# Mutations in an antibody Fv designed against Thermofilum FlaG

The target was flagellar biosynthesis protein FlaG from an unclassified Thermofilum, possibly a single domain of it.

Target sequence: MLAYIWIIGYQGTLTQQASAQQLQERIKIEAVGYSGTNLDVYIRNIGDIQVTIDAVYVINPDGSVNNYVSSLGATLTPGQMGTIQVSGVTLTAGNTYVVKVVTAKGTEATYTWTYRT

Starting Fv (heavy chain H: and light chain L:, each numbered sequentially): VH: DVQLQESGPSLVKPSQTLSLTCSVTGDSITDDFWSWIRKFPGNRLEYMGYVLSSDSPDYNPSLKSRISITRDTSKNQYYLDLNSVTTEDTATYYCANIPRNYWGQGTLVTVSA VL: DIVLTQSPATLSVTPGNSVSLSCRASQSVLSQLHWYQQKSHESPRLLIKYASTRESGIPSRFSGSGSGTDFTLSINSVETEDFGMYFCQQDLVMITTFGGGTKLEIK

All structures and changes in binding described here were predicted by computation, and none was measured.

## L:Val93→Leu

L:Val93, in CDR-L3, packed against target Gln80. In the prediction, its mutation to leucine seemed to enhance affinity. Leucine kept the same partner, and its longer nonpolar side chain probably fitted that surface more closely. This candidate became the baseline.

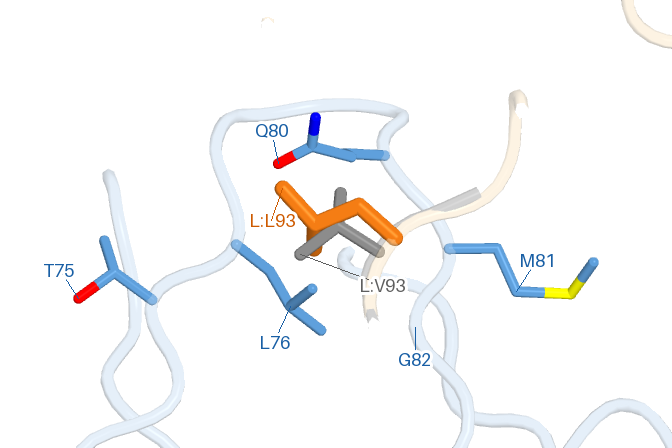
L:Val93→Leu with the old side chain in gray, the new one in orange, and target Thr75, Leu76, Gln80, Met81 and Gly82 in blue. These views use one predicted model apiece and draw its polar contacts as dashes; the text counts only contacts that most of the models share.

## L:Met94→Ile

L:Met94, in CDR-L3, lay against target Met81 and shared a backbone hydrogen bond with it. The modeled complex suggested that isoleucine did not change binding relative to the baseline. It kept both interactions and reached target Tyr42. Elsewhere, H:Asp31 met target Trp6 and L:Leu92 met target Ala74, while H:Tyr50 lost its packing on Met81. These shifts may have offset one another, and methionine was retained.

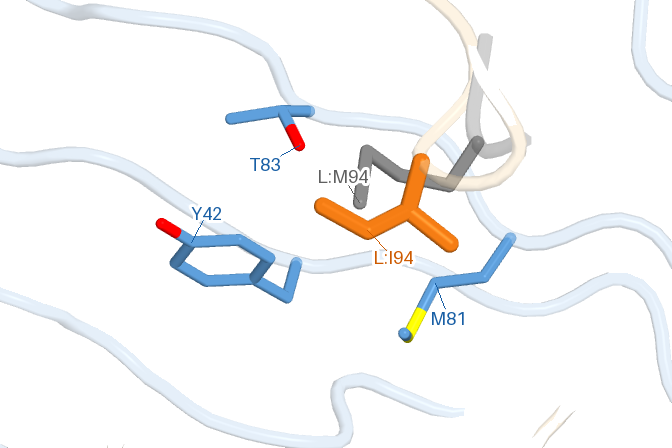
L:Met94→Ile with target Tyr42, Met81 and Thr83.

## H:Asp58→Gly

H:Asp58, in CDR-H2, formed a salt bridge with target Arg44. With glycine in its place, predicted binding deteriorated relative to the baseline. Glycine made no lasting contact with the target. A new hydrogen bond from L:Gln32 to the backbone of target Gln85 apparently could not make up for the lost charge pair.

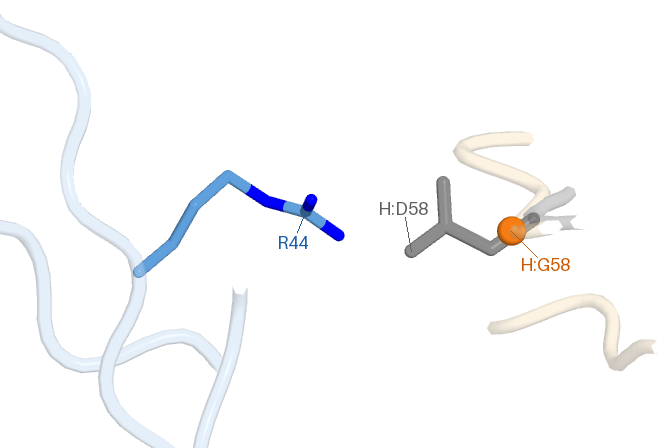
H:Asp58→Gly with target Arg44.

## H:Tyr50→Phe

H:Tyr50, in CDR-H2, hydrogen-bonded to target Arg44 and rested on target Met81. Computed affinity following mutation to phenylalanine was maintained. The ring still met Met81, but the hydrogen bond disappeared with the hydroxyl. That bond seemed to add little, perhaps because H:Asp58 already engaged Arg44. The baseline kept tyrosine.

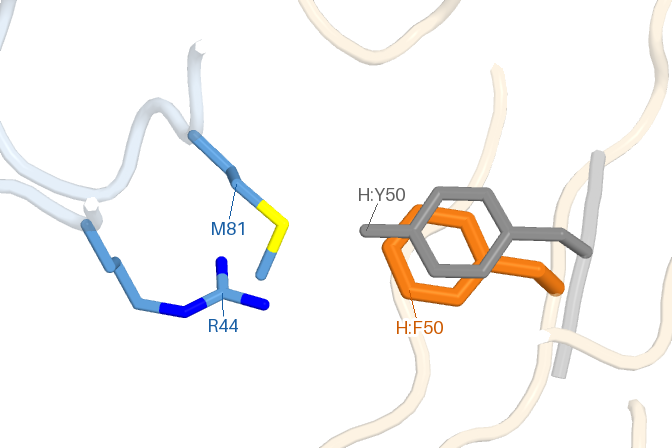
H:Tyr50→Phe with target Arg44 and Met81.

## H:Pro99→Phe

H:Pro99, in CDR-H3, packed against target Tyr4. Phenylalanine here seemed to diminish predicted affinity. The new ring lay against target Tyr42 instead, and L:Gln32 gained a hydrogen bond to target Thr83. Losing the Tyr4 contact, or the constraint that proline places on a loop, may have outweighed these gains.

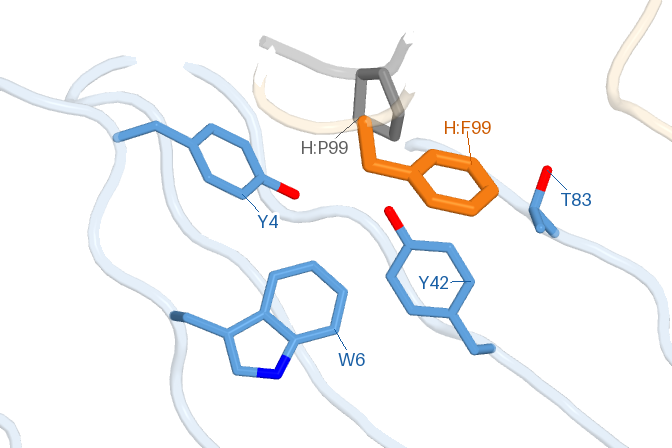
H:Pro99→Phe with target Tyr4, Trp6, Tyr42 and Thr83.

## H:Asp58→Phe

This candidate replaced H:Asp58, the salt-bridge partner of target Arg44, with an aromatic residue. The modeling suggested that the mutation greatly loosened binding compared with the baseline. The binder could not be placed reliably on the target, so no new contacts could be assigned. Phenylalanine plausibly combined loss of the charge with bulk that the site could not accommodate.

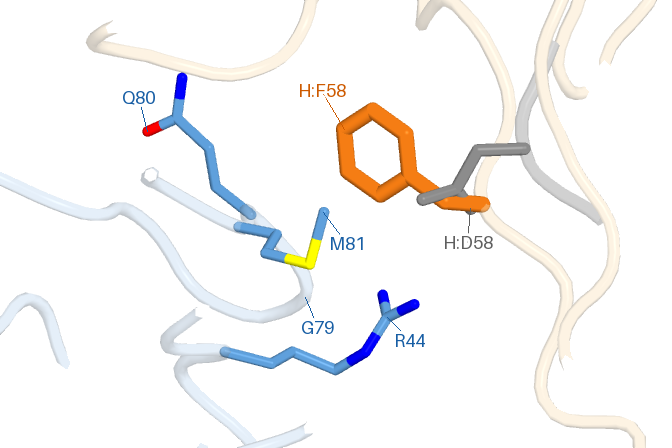
H:Asp58→Phe with target Arg44, Gly79, Gln80 and Met81.

## H:Asp58→Ser

H:Asp58, paired with target Arg44, was next changed to small, polar serine. Relative to the baseline, predicted binding deteriorated. Serine only grazed Arg44. Together with the glycine and phenylalanine results, this suggested that the position needed a negative charge within reach of the arginine, and aspartate stayed.

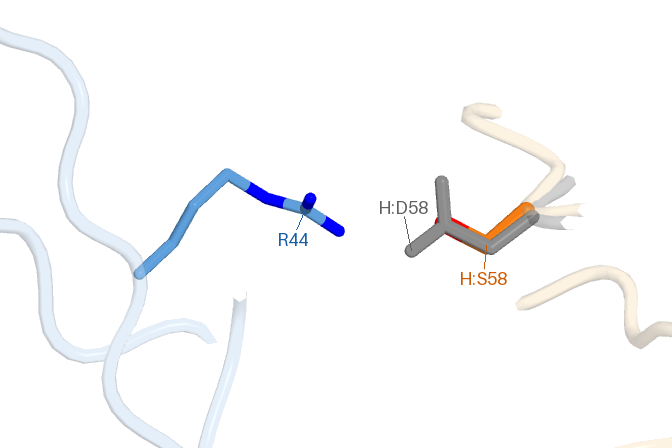
H:Asp58→Ser with target Arg44.

## L:Leu92→Glu

L:Leu92, in CDR-L3, shared a backbone hydrogen bond with target Thr83. Computed affinity decreased following its mutation to glutamate. The binder adopted a different pose, in which the glutamate merely brushed target Lys28. Although glutamate can make the same backbone bond, its charge may have been unsuited to the close approach that the original pose required.

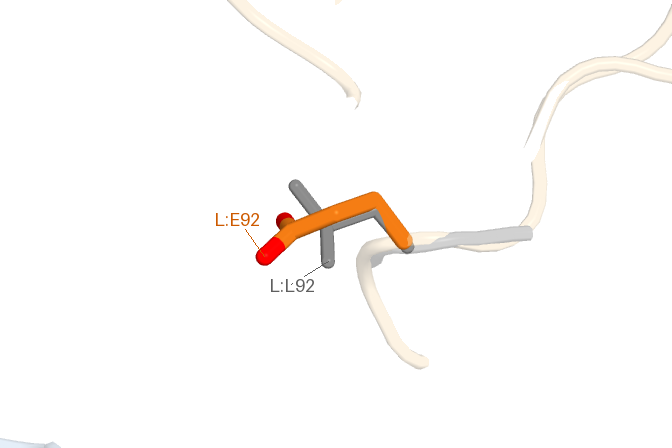
L:Leu92→Glu, with the old binder laid onto the new pose and no target residue near enough to be drawn.

## L:Leu93→Gln

L:Leu93 packed against target Gln80. In the prediction, glutamine seemed to diminish affinity sharply. It preserved the packing and even added a hydrogen bond to Gln80, so the contacts alone did not explain the loss. One possibility was that shielding a polar amide from water cost more than the bond returned.

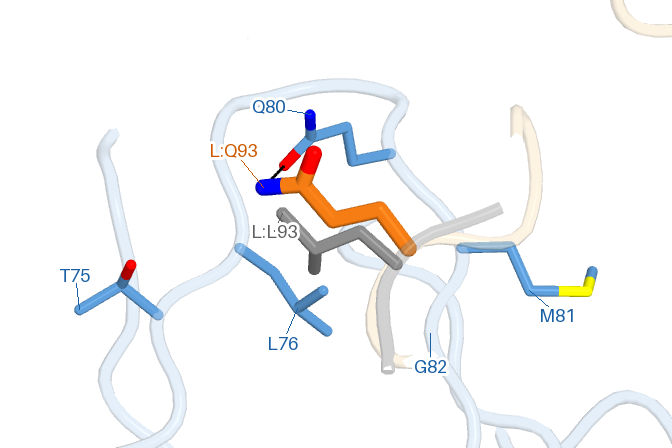
L:Leu93→Gln with target Thr75, Leu76, Gln80, Met81 and Gly82.

## H:Asp32→Gln

H:Asp32, in CDR-H1, packed against target Trp6 and hydrogen-bonded to it. The modeled complex suggested that glutamine did not alter binding relative to the baseline. Glutamine had no persistent partner on the target, which implied that the aspartate's contacts contributed little. The mutation was not carried forward.

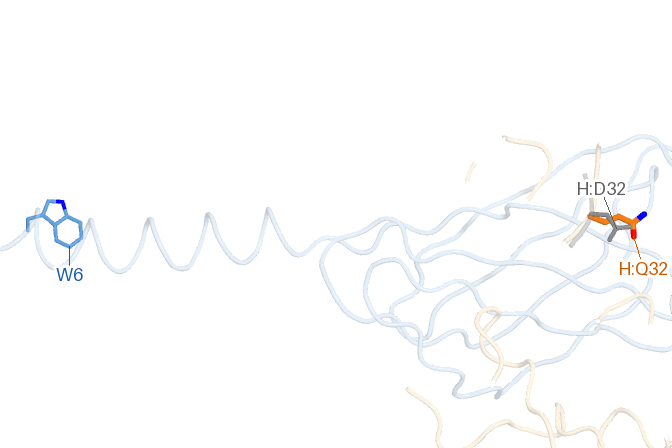
H:Asp32→Gln with target Trp6.

## L:Leu30→Gly

L:Leu30, in CDR-L1, rested against target Leu72, a loop residue. On mutation to glycine, predicted binding deteriorated severely. The position lost its hold on the target, although L:Leu92 picked up a contact with target Ala74. The leucine pair probably formed an important hydrophobic anchor, and glycine may also have made the CDR more flexible.

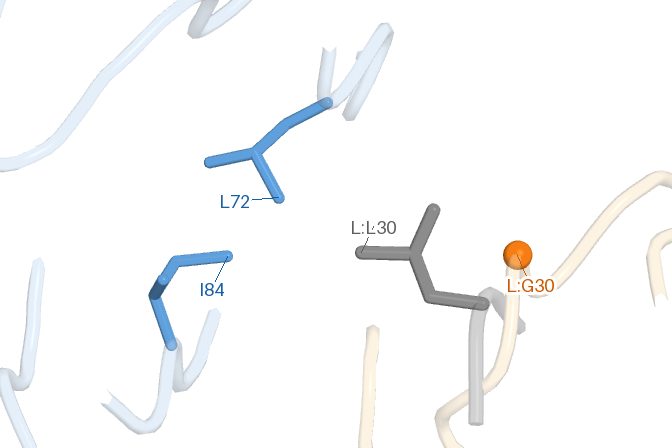
L:Leu30→Gly with target Leu72 and Ile84.

## L:Leu93→Met

L:Leu93, which lay against target Gln80, was changed to methionine. With the baseline as reference, computed affinity decreased. Methionine touched target Thr75 and Leu76 as well as Gln80, but the wider reach brought no benefit. Its flexible, unbranched chain may have been more costly to hold in place than leucine.

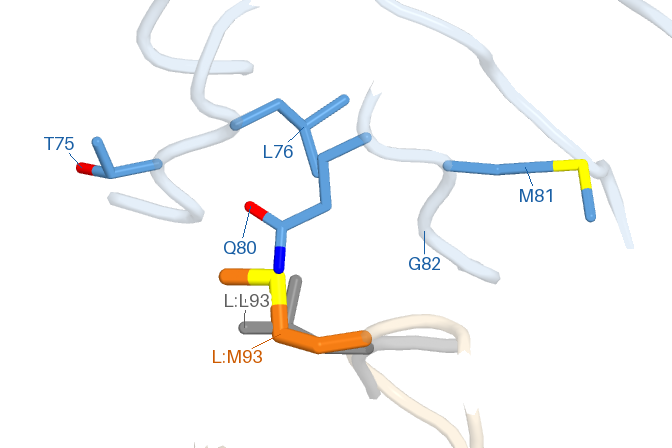
L:Leu93→Met with target Thr75, Leu76, Gln80, Met81 and Gly82.

## H:Asp32→Arg

This candidate reversed the charge of H:Asp32, which packed against and hydrogen-bonded to target Trp6. Predicted affinity seemed to remain intact. Arginine lay against target Trp6 and Ala31, while neighboring H:Asp31 took up both packing and hydrogen bonding with Trp6. H:Tyr50 lost its contact with target Met81, and L:Tyr50 its hydrogen bond to target Gln85. As with glutamine, the position appeared tolerant, and the baseline was unchanged.

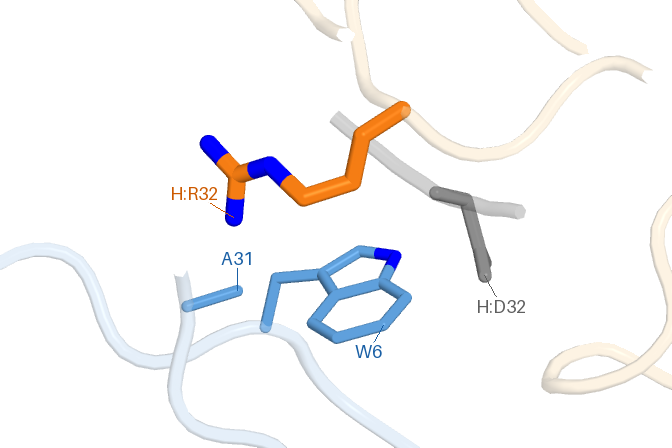
H:Asp32→Arg with target Trp6 and Ala31.

## L:Leu93→Thr

Threonine replaced L:Leu93 at its contact with target Gln80. The modeled complex suggested that this loosened binding relative to the baseline. Threonine still met Gln80, but it is short like the original valine and polar like glutamine. The series was consistent with a preference for a nonpolar side chain of leucine's size and shape.

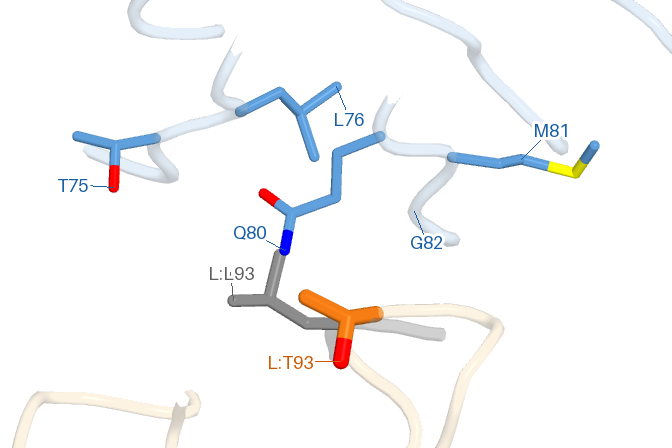
L:Leu93→Thr with target Thr75, Leu76, Gln80, Met81 and Gly82.

## L:Asp91→Ser

L:Asp91, in CDR-L3, made only marginal contact with target Thr83 in the baseline. With serine substituted, predicted binding improved. The contact remained just as marginal and did not account for the gain. Removing a charge with no partner on the target may have eased association or helped the loop's conformation. This candidate, carrying L:Leu93 and L:Ser91, became the baseline.

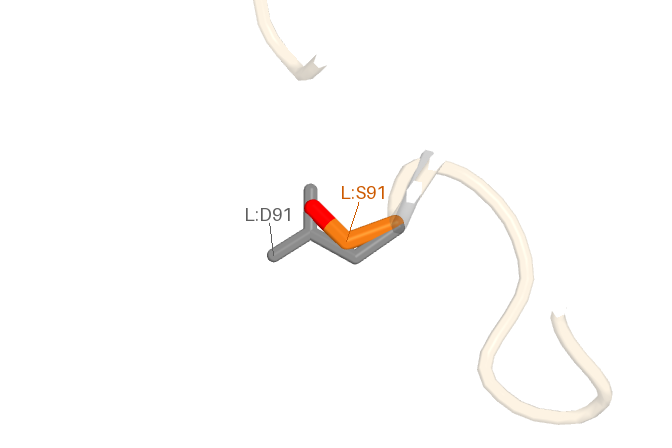
L:Asp91→Ser, with no target residue near enough to be drawn.

## L:Leu93→Met with L:Ser91 present

L:Leu93, still against target Gln80, was again changed to methionine, now in the updated baseline. Computed affinity was maintained. Methionine packed against target Leu76 and Gln80. The contacts did not explain why the earlier penalty was absent, and any cost of methionine may have been modest or dependent on its surroundings. It surpassed leucine in neither setting, so leucine was kept.

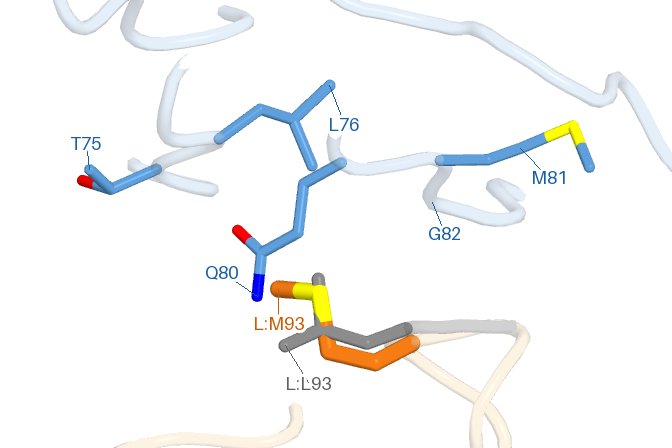
L:Leu93→Met with target Thr75, Leu76, Gln80, Met81 and Gly82.

## L:Gln32→Tyr

L:Gln32, in CDR-L1, hydrogen-bonded to the backbone of target Thr83. In the prediction, tyrosine seemed to enhance affinity. It packed against target Ile84 and hydrogen-bonded to the backbone of target Gln85 instead. The gain probably arose because the ring covered a hydrophobic side chain while the hydroxyl could still pair with the strand's backbone. This candidate became the baseline.

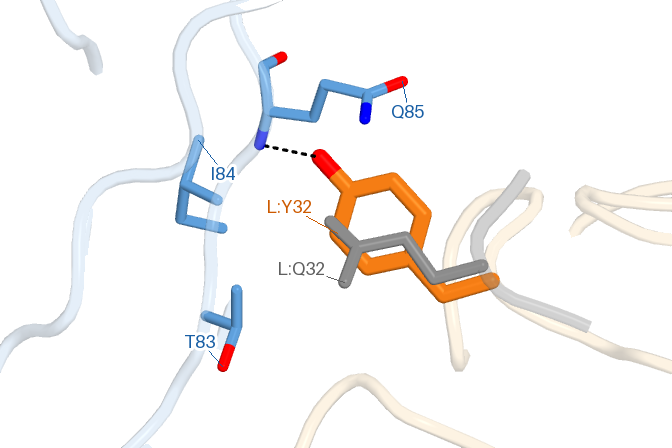
L:Gln32→Tyr with target Thr83, Ile84 and Gln85.

## H:Tyr50→Phe with L:Ser91 and L:Tyr32 present

H:Tyr50 still hydrogen-bonded to target Arg44 and packed against target Met81 when phenylalanine was tried again. The modeled complex suggested no change in binding relative to the baseline. The hydrogen bond was lost, and this time the ring scarcely reached Met81, implying that neither contact was critical. Tyrosine was retained.

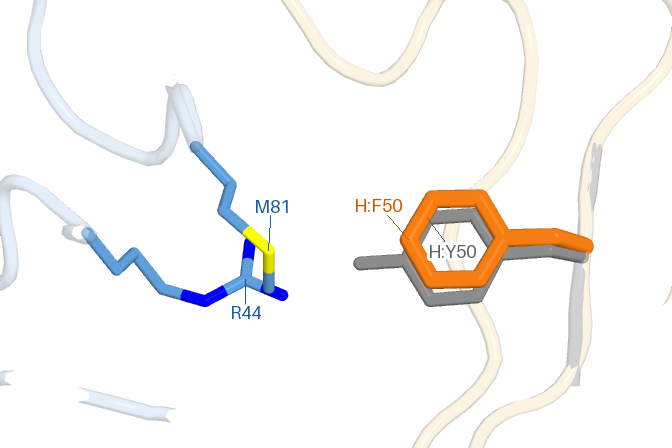
H:Tyr50→Phe with target Arg44 and Met81.

## The final design and the preferences of FlaG

The best design combined L:Val93→Leu, L:Asp91→Ser and L:Gln32→Tyr. It was predicted to bind far better than the starting Fv, and its interface was modeled with confidence.

Final sequence: VH: DVQLQESGPSLVKPSQTLSLTCSVTGDSITDDFWSWIRKFPGNRLEYMGYVLSSDSPDYNPSLKSRISITRDTSKNQYYLDLNSVTTEDTATYYCANIPRNYWGQGTLVTVSA VL: DIVLTQSPATLSVTPGNSVSLSCRASQSVLSYLHWYQQKSHESPRLLIKYASTRESGIPSRFSGSGSGTDFTLSINSVETEDFGMYFCQQSLLMITTFGGGTKLEIK

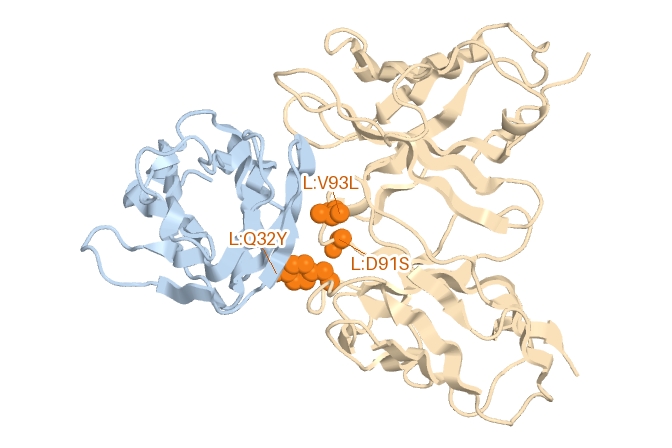
The final complex, with the target in pale blue, the binder in pale orange, and side chains that differ from the start as orange spheres.

The predictions favored a light chain that followed the target strand from Gln80 to Gln85. L:Leu92 and L:Met94 made backbone hydrogen bonds to target Thr83 and Met81, and isoleucine was tolerated at L:94. Nonpolar packing surrounded these bonds, with leucine preferred at L:30 against target Leu72 and at L:93 against target Gln80. Tyrosine at L:32 both covered target Ile84 and bonded to the Gln85 backbone, and neutral serine was favored over aspartate at L:91.

On the heavy chain, the predictions favored aspartate at H:58 opposite target Arg44, and proline over phenylalanine at H:99. H:32 and the hydroxyl of H:Tyr50 mattered little. H:Phe33 packed against target Trp6, Tyr42 and Met81, H:Arg100 against target Tyr4, and L:Tyr50 against target Gln85, but none was varied. Nor was H:Asp55, which lay near the like charge of target Glu30.

The predictions argued against removing the charge at H:58, especially in exchange for bulk, and against glycine at L:30, glutamate at L:92 and polar side chains at L:93. An extra contact or hydrogen bond did not by itself improve predicted binding.